# Side-chain requirements of a nanobody against a RelE/ParE family toxin

The nanobody covered a surface of a type II toxin-antitoxin system RelE/ParE family toxin from a Deltaproteobacteria bacterium. This surface was built mainly from helices, with neighbouring strands and the amino terminus, and mixed aliphatic side chains with polar and charged ones. All structures and binding outcomes described here were computational predictions, and none was measured.

Target sequence: MKITLTEAFQRDAKTLAAPEQAALLEVLLKIPASLKDLHRHQGLGLRKIHASGVFEARVGLGLRIVFGYRENEIFLHRVGTHEDVRRYLKSL

Starting nanobody: QVQLVESGGGLVQAGGSLRLSCGASGTIDSIIFMGWYRQASGKQRELVASIFSNGFTFYADSVKGRFTISRDNAKNTVYLQMNSLKPEDTAVYYCKALVSTSDGANAYWGQGTQVTVSS

Predicted starting complex, target first:
Amino acid sequence: MKITLTEAFQRDAKTLAAPEQAALLEVLLKIPASLKDLHRHQGLGLRKIHASGVFEARVGLGLRIVFGYRENEIFLHRVGTHEDVRRYLKSL
Amino acid sequence: QVQLVESGGGLVQAGGSLRLSCGASGTIDSIIFMGWYRQASGKQRELVASIFSNGFTFYADSVKGRFTISRDNAKNTVYLQMNSLKPEDTAVYYCKALVSTSDGANAYWGQGTQVTVSS
């Protein structure tokens, strides 16, 4: 499985405080296993949010990660607040 | 199948430096990211630094400016250069990696290496 960081994701991630960055890493460690059983991913809130294969998951208390998943490859698109994710989805 | 081996720990005086290494071996398609965690006696394990395959890094606030994480892709090895060490840096340092295999991706821990900083 390959994980790719987009430039947009990297810019978002640099704005996070260190505890938020640690929470992001913990979520990234769990995503591969959670993609095998989308109904049983308590705590992550992992769900498909767009027919093109776009997913979201919770990061800590106030953040979401948005990523693409296809053909055993993950593309990290954005990390931010619920409002940031909503704005991203409208731009698709 | 995948093993992580830490080295470079030891006893050092405050203000000194150490360089930790973590080598990954086994059947590996790619290493997605590697990082260092530490656990002081009686405390929770905490992230110190991590580095992704493309060179993107995270650092804990307590180590920014003093510690530098780097990687050698040819050797599947990550390094932690620790400068200006303080007694509060005393801990067991663990390497962790998210490793891609044919079946997916899994996380692995090393066994840890002790770092002790005396005043």

Residues were numbered sequentially along each chain, without an antibody numbering scheme. In the starting model, binder Phe33 in CDR1 lay against target Leu25 and Leu29. The CDR2 phenylalanines covered a patch including target Leu5, Ala13 and Leu25, while CDR3 reached target Met1, Leu29 and Pro32. Each design was made from the best design so far, initially the starting nanobody.

## The helical face and its margins

S50L+S100Y was predicted to impair binding severely. Binder Ser50 in CDR2 had only grazed target Leu25, and Ser100 in CDR3 had hydrogen-bonded to the backbone of target Met1. Both replacements added bulk, but the variant could not be placed reliably on the target, so the cause was unresolved.

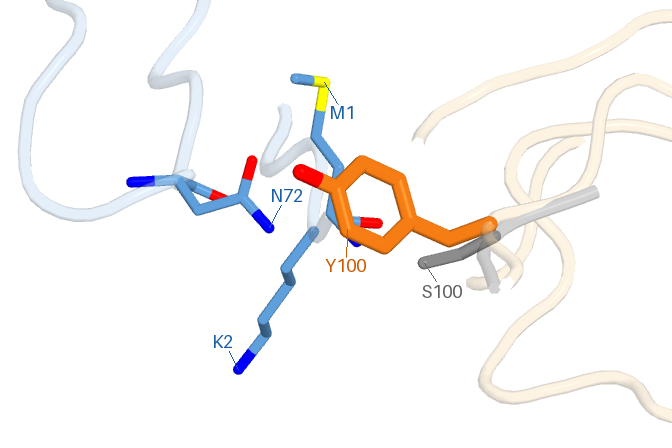
S100Y laid onto the earlier pose near target Met1, Lys2 and Asn72, with the old side chain gray, the new one orange and target residues blue. Here and below, any dashes link polar atoms that lie close in one sampled model; the text goes by what most predictions agree on, which may be fewer bonds.

F33L+F58Y also brought a large predicted impairment. Binder Leu33 kept the contacts with target Leu25 and Leu29 and added Leu28. Binder Phe58 had touched target Ala13, Gln21, Leu24 and Leu25, whereas Tyr58 retained only Gln21; binder Phe52 also lost target Leu25, although framework Tyr37 gained it. The added hydroxyl may have suited this largely nonpolar patch poorly.

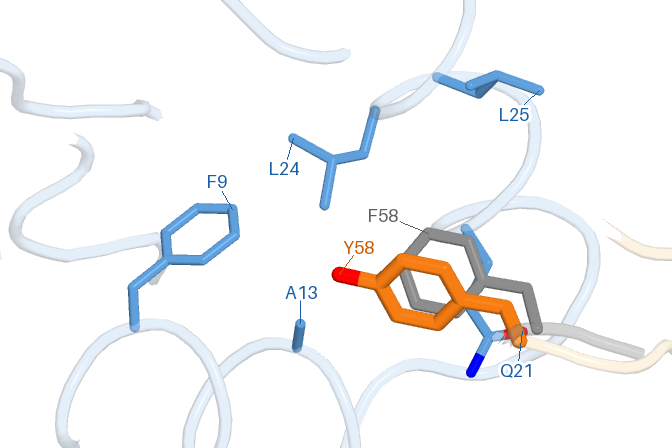
F58Y beside target Phe9, Ala13, Gln21, Leu24 and Leu25.

With F52L+F58W, predicted binding was again greatly impaired. Binder Phe52 had rested against target Leu5, Leu25 and Leu28, sharing Leu25 with binder Phe58. Shrinking one side chain while enlarging the other may have spoiled their joint fit, but no dependable model emerged to show this.

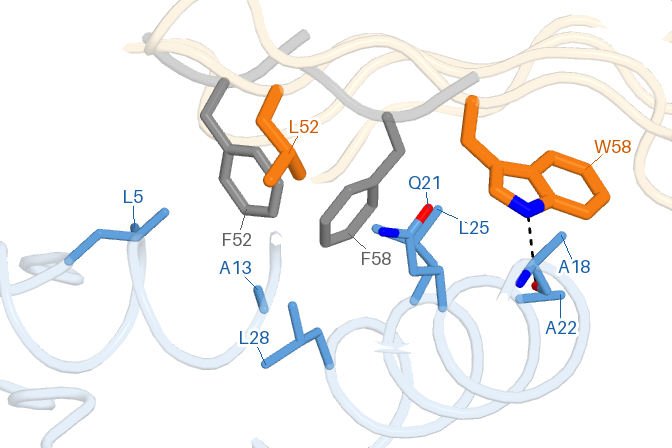
F52L+F58W among target Leu5, Ala13, Gln21, Leu25 and Leu28.

I32A+F56L was predicted to improve binding and became the best design so far. Binder Ala32 still touched target Ile3, while Leu56 kept target Lys14 but gave up the ring's contacts with Leu5, Gln10 and Ala13. Elsewhere, binder Asn54 gained a hydrogen bond to target Gln10, and binder Leu98 reached target Ile3. The smaller side chains may have let their neighbours settle more favourably.

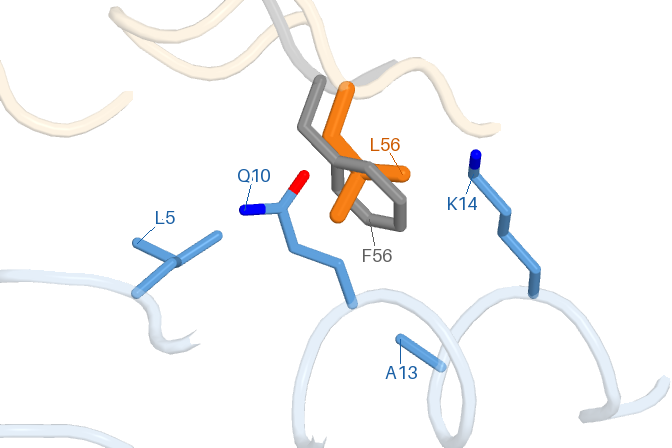
F56L beside target Leu5, Gln10, Ala13 and Lys14.

On this background, N54H+A107Y was predicted to impair binding sharply. It replaced the binder amide bonded to target Gln10 and put a large ring where binder Ala107 had met target Leu29. A lost hydrogen bond or crowding were both plausible, but the complex was too uncertain to distinguish them.

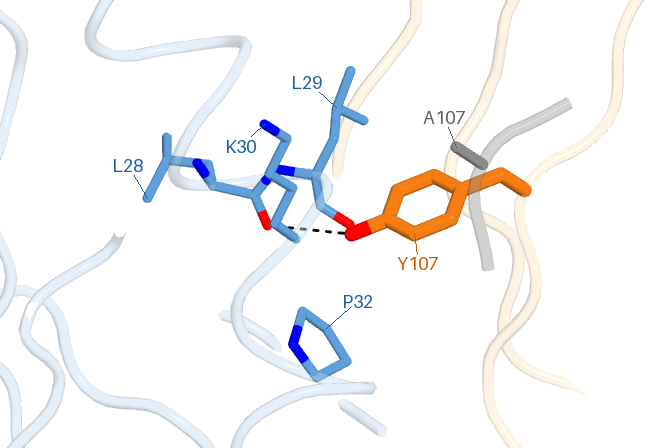
A107Y near target Leu28, Leu29, Lys30 and Pro32.

L56P+D103W likewise caused a severe impairment of predicted binding. Binder Leu56 had contacted target Lys14, while Asp103 had only brushed target Lys36. Proline restricts the backbone and removes its amide hydrogen, which could have distorted CDR2, although the new contacts could not be established.

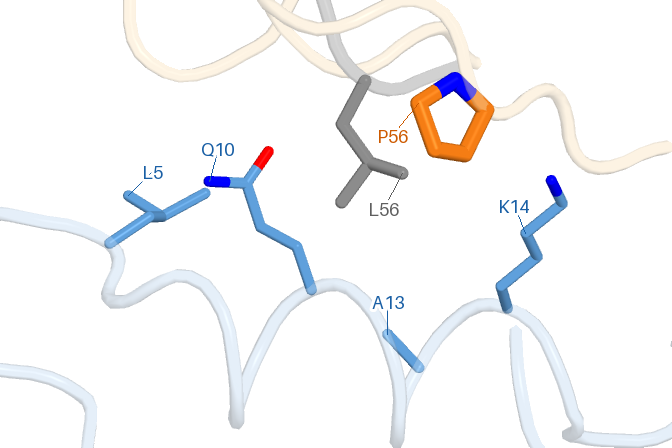
L56P beside target Leu5, Gln10, Ala13 and Lys14.

## The amino-terminal patch and the Gln21 edge

F58L+S100Y was predicted to improve binding, and both substitutions were carried forward. Binder Tyr100 exchanged the serine's hydrogen bond for one to the backbone of target Leu28, and lay against Met1, Ile3, Leu28, Pro32 and Ile74. Tyrosine seemed well suited to this site, offering a ring for the nonpolar side chains and a hydroxyl for the backbone. Binder Leu58 kept target Ala13 and Gln21, trading Leu24 and Leu25 for Lys14.

The nanobody also shifted. Its Tyr59 backbone bonded to target Gln21, its Leu47 reached the same glutamine, and its Leu56 reached target Leu5, while CDR1 loosened from target Ile3, Leu28 and Leu29. Since S100Y had fared badly alongside S50L, either Leu50 had been responsible there or the tyrosine depended on the other substitutions now present.

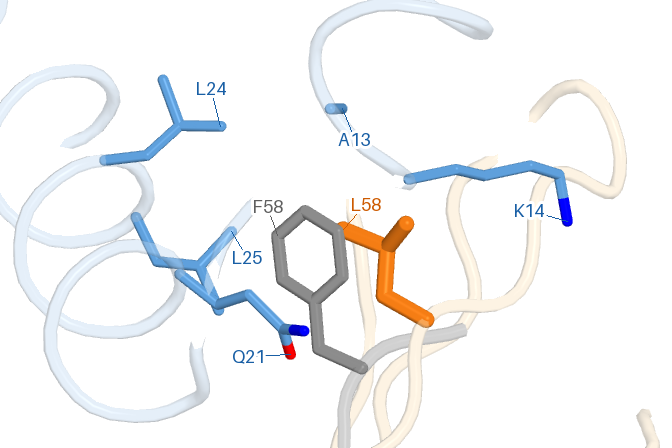
F58L among target Ala13, Lys14, Gln21, Leu24 and Leu25.

F33S+Y100E was predicted to impair binding greatly, and gave no trustworthy arrangement of the chains. The binder lost both the Phe33 ring on target Leu25 and the Tyr100 ring near target Ile3 and Leu28. A small polar residue and a carboxylate were probably poor replacements on these hydrophobic surfaces.

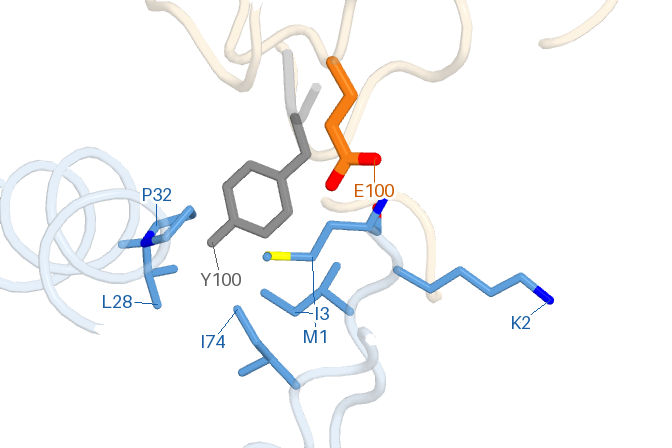
Y100E laid onto the earlier pose near target Met1, Ile3, Leu28, Pro32 and Ile74.

For Y59K+A107Q, the prediction was impaired binding. Binder Lys59 preserved the backbone hydrogen bond to target Gln21, and Gln107 touched target Leu29 as alanine had. The contacts did not explain the decline.

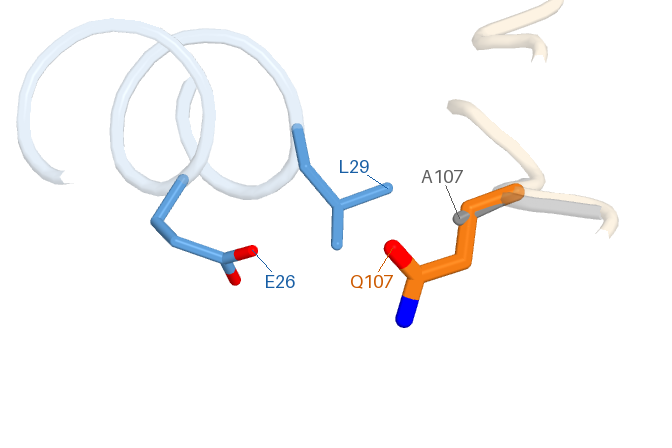
A107Q beside target Glu26 and Leu29.

Y59D+Y100H strongly impaired predicted binding and left the nanobody's position uncertain. Histidine, smaller and more polar than binder Tyr100, may have covered the patch less well or missed the backbone of target Leu28. Aspartate meanwhile introduced a charge where binder Tyr59 had bonded to target Gln21.

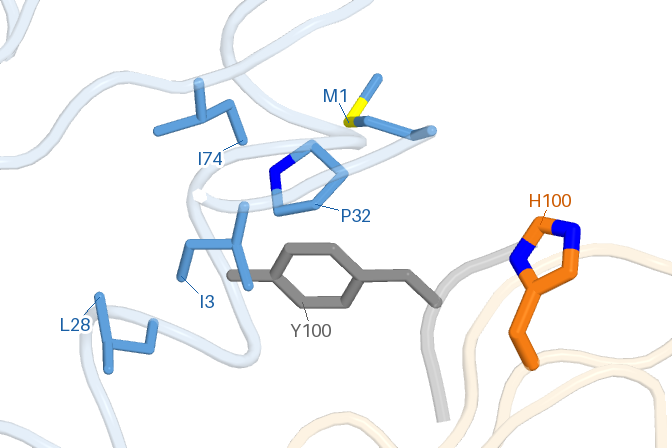
Y100H laid onto the earlier pose among target Met1, Ile3, Leu28, Pro32 and Ile74.

S50D+L58Y was also expected to impair binding severely, with no reliable complex to inspect. Aspartate put a charge at a binder position bordering target Leu25, and tyrosine replaced the leucine against target Ala13, Lys14 and Gln21. Both substitutions were suspect, since earlier designs that replaced Ser50 or introduced Tyr58 had fared poorly.

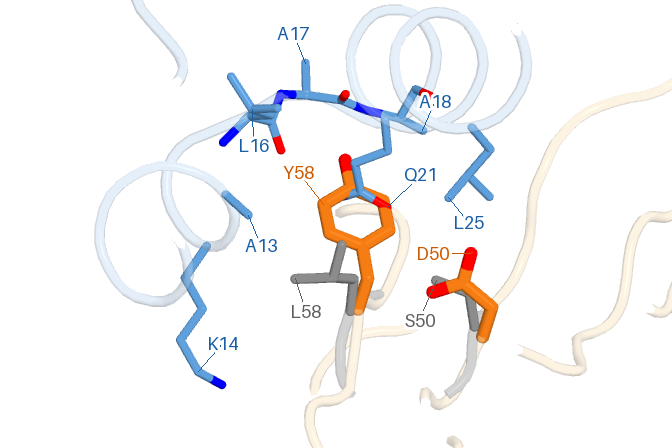
S50D+L58Y laid onto the earlier pose near target Ala13, Lys14, Gln21 and Leu25.

## The Lys14 and Lys36 flanks

L56F+Y100S, which restored two starting residues, was predicted to impair binding. Binder Phe56 added target Ala13 to the leucine's contacts with Leu5, Gln10 and Lys14, but Ser100 offered only its hydrogen bond to target Met1. CDR1 regained its earlier contacts, while the binder lost the Tyr59 bond to target Gln21, an Asp103 salt bridge to target Lys36 and the Ala105 contact with target Leu29. The recovered contacts apparently did not compensate.

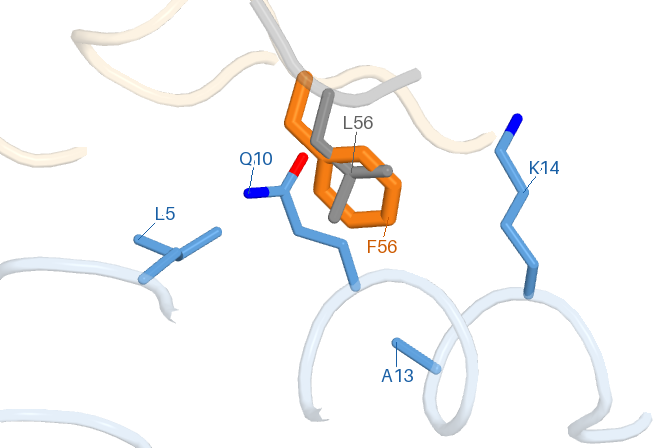
L56F beside target Leu5, Gln10, Ala13 and Lys14.

L56F+Y100E similarly impaired predicted binding. Binder Phe56 again added target Ala13, while Glu100 merely skimmed target Met1, Lys2 and Ile3. The same interactions of binder Tyr59, Asp103 and Ala105 disappeared, although Phe33 regained target Leu28 and Leu29 and the binder's Thr57 backbone bonded to target Lys14. Losing the tyrosine was a likely cause in both designs, but they also shared Phe56.

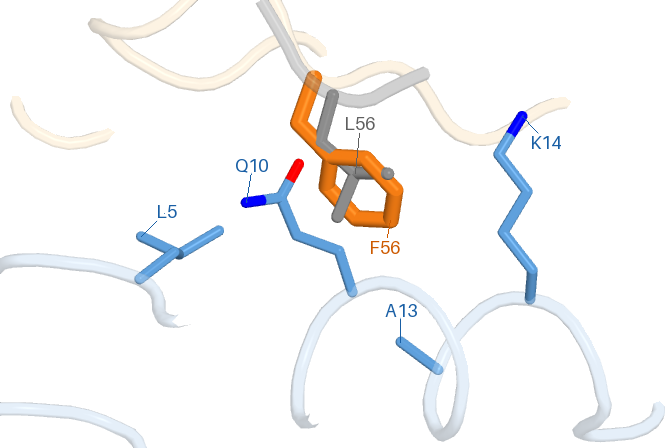
L56F with target Leu5, Gln10, Ala13 and Lys14 around it.

With F33R+L58R, the predicted impairment was large. Arginines replaced binder Phe33, on target Leu25, and binder Leu58, beside target Lys14. No convincing complex was obtained, but burial of charge and repulsion from the lysine were reasonable explanations.

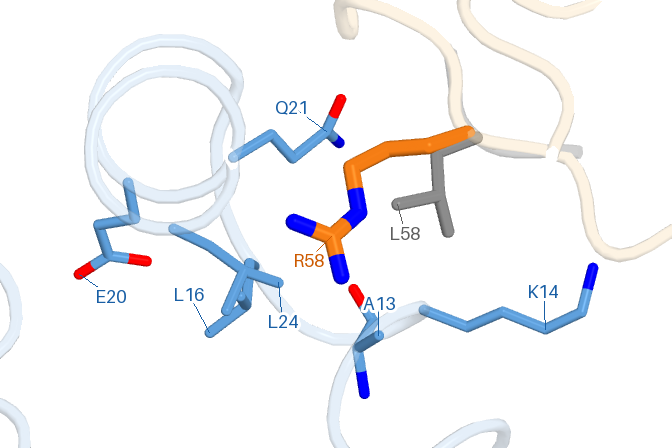
L58R laid onto the earlier pose near target Ala13, Lys14, Glu20 and Gln21.

Y59T+D103Y was predicted to impair binding. Binder Thr59 lacked the backbone hydrogen bond to target Gln21, and Tyr103 could not reproduce the aspartate's salt bridge with target Lys36. Each kept only a glancing contact, suggesting that polar interactions had been surrendered for little in return.

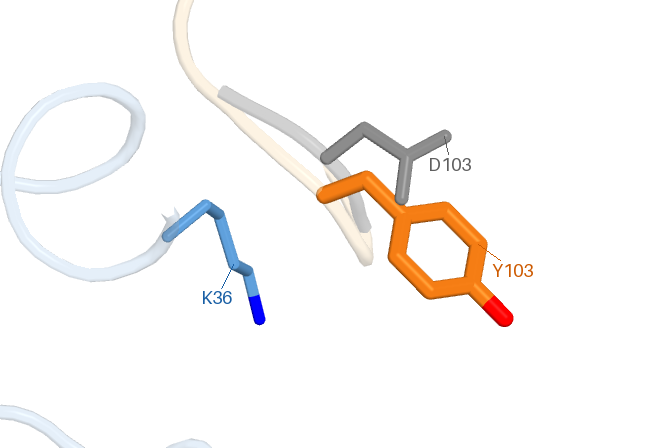
D103Y beside target Lys36.

L56Q+Y100M greatly impaired computed binding, and its contacts could not be assigned. Glutamine made the binder more polar where Leu56 had met target Leu5, Gln10 and Lys14. Methionine was hydrophobic, but lacked the ring and hydroxyl that binder Tyr100 had presented to target Leu28. Either change could have contributed.

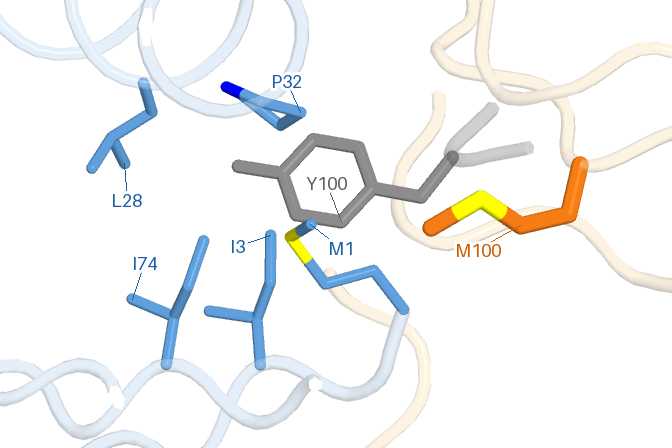
Y100M among target Met1, Ile3, Leu28, Pro32 and Ile74.

## The central leucines and the CDR3 tip

A32I+L98I was predicted to improve binding and became the best design so far. The restored binder Ile32 rested against target Ile3, which alanine had scarcely reached since the shift. Binder Ile98 contacted target Leu25 in place of Leu28 and Leu29, and binder Phe52 lost target Leu28. The branched side chains may have fitted the shifted interface better, though their contributions were not separated.

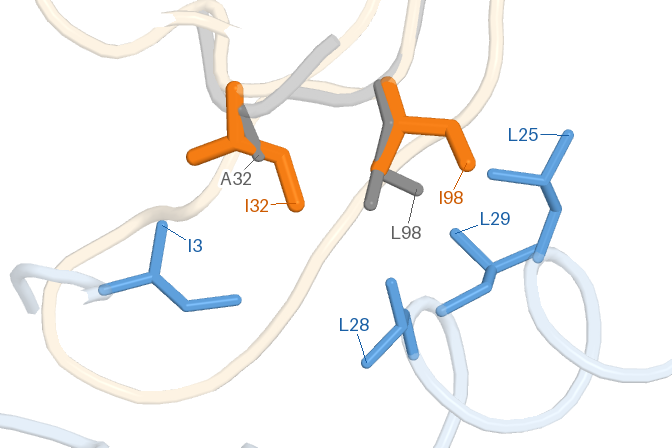
A32I+L98I beside target Ile3, Leu25, Leu28 and Leu29.

S102G+D103N left predicted binding essentially unchanged and was not retained. Binder Ser102 had lightly touched target Met1, Lys36 and Asn72, and Asp103 by now only skirted target Pro32, Ala33 and Lys36. Gly102 and Asn103 stayed marginally in reach of target Lys36 and Ala33, respectively, consistent with a loop tip that contributed little.

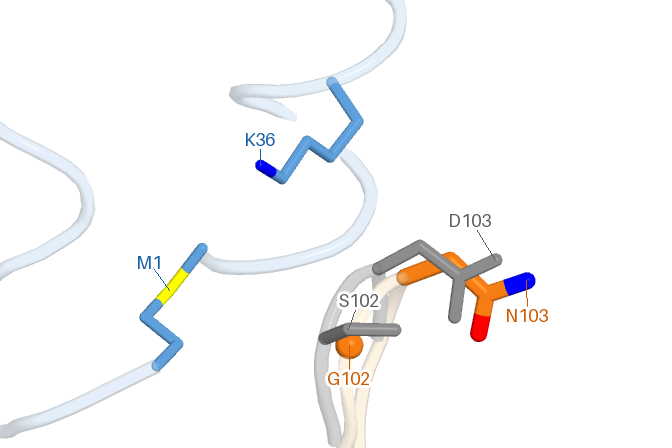
S102G+D103N near target Met1 and Lys36.

## The interface as a whole

The best design overall came from A32I+L98I and was predicted to improve binding greatly over the start. Because position 32 had reverted, its net substitutions were F56L+F58L+L98I+S100Y.

Final nanobody: QVQLVESGGGLVQAGGSLRLSCGASGTIDSIIFMGWYRQASGKQRELVASIFSNGLTLYADSVKGRFTISRDNAKNTVYLQMNSLKPEDTAVYYCKAIVYTSDGANAYWGQGTQVTVSS

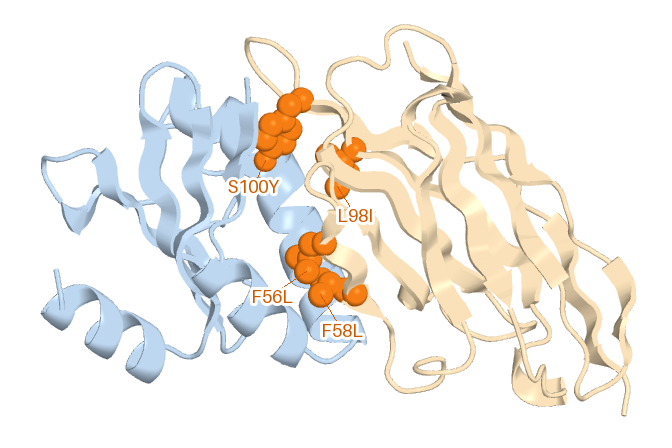
The final complex, with the target pale blue, the binder pale orange and side chains that differ from the start as orange spheres.

The predictions favoured a hydrophobic centre in which binder Phe33, Leu47, Phe52 and Ile98 surrounded target Leu25. On one side, they favoured tyrosine at binder position 100, covering the amino-terminal patch and bonding to the backbone of target Leu28, with binder Ile32 against target Ile3. On the other, they favoured leucines at binder positions 56 and 58 near target Lys14. Polar interactions completed the modelled interface: binder Lys96 formed a salt bridge with target Glu26, and the backbones of binder Tyr59 and Thr101 bonded to target Gln21 and Met1.

The predictions disfavoured designs with charged or small polar residues at binder positions 33 and 100, tyrosine, tryptophan or arginine at 58, proline or glutamine at 56, replacements for Tyr59, or larger residues at 50 and 107. Because substitutions were made in pairs, these preferences were inferences about combinations. Together they pointed to closely fitted nonpolar side chains, with polar groups placed where the target offered them a partner.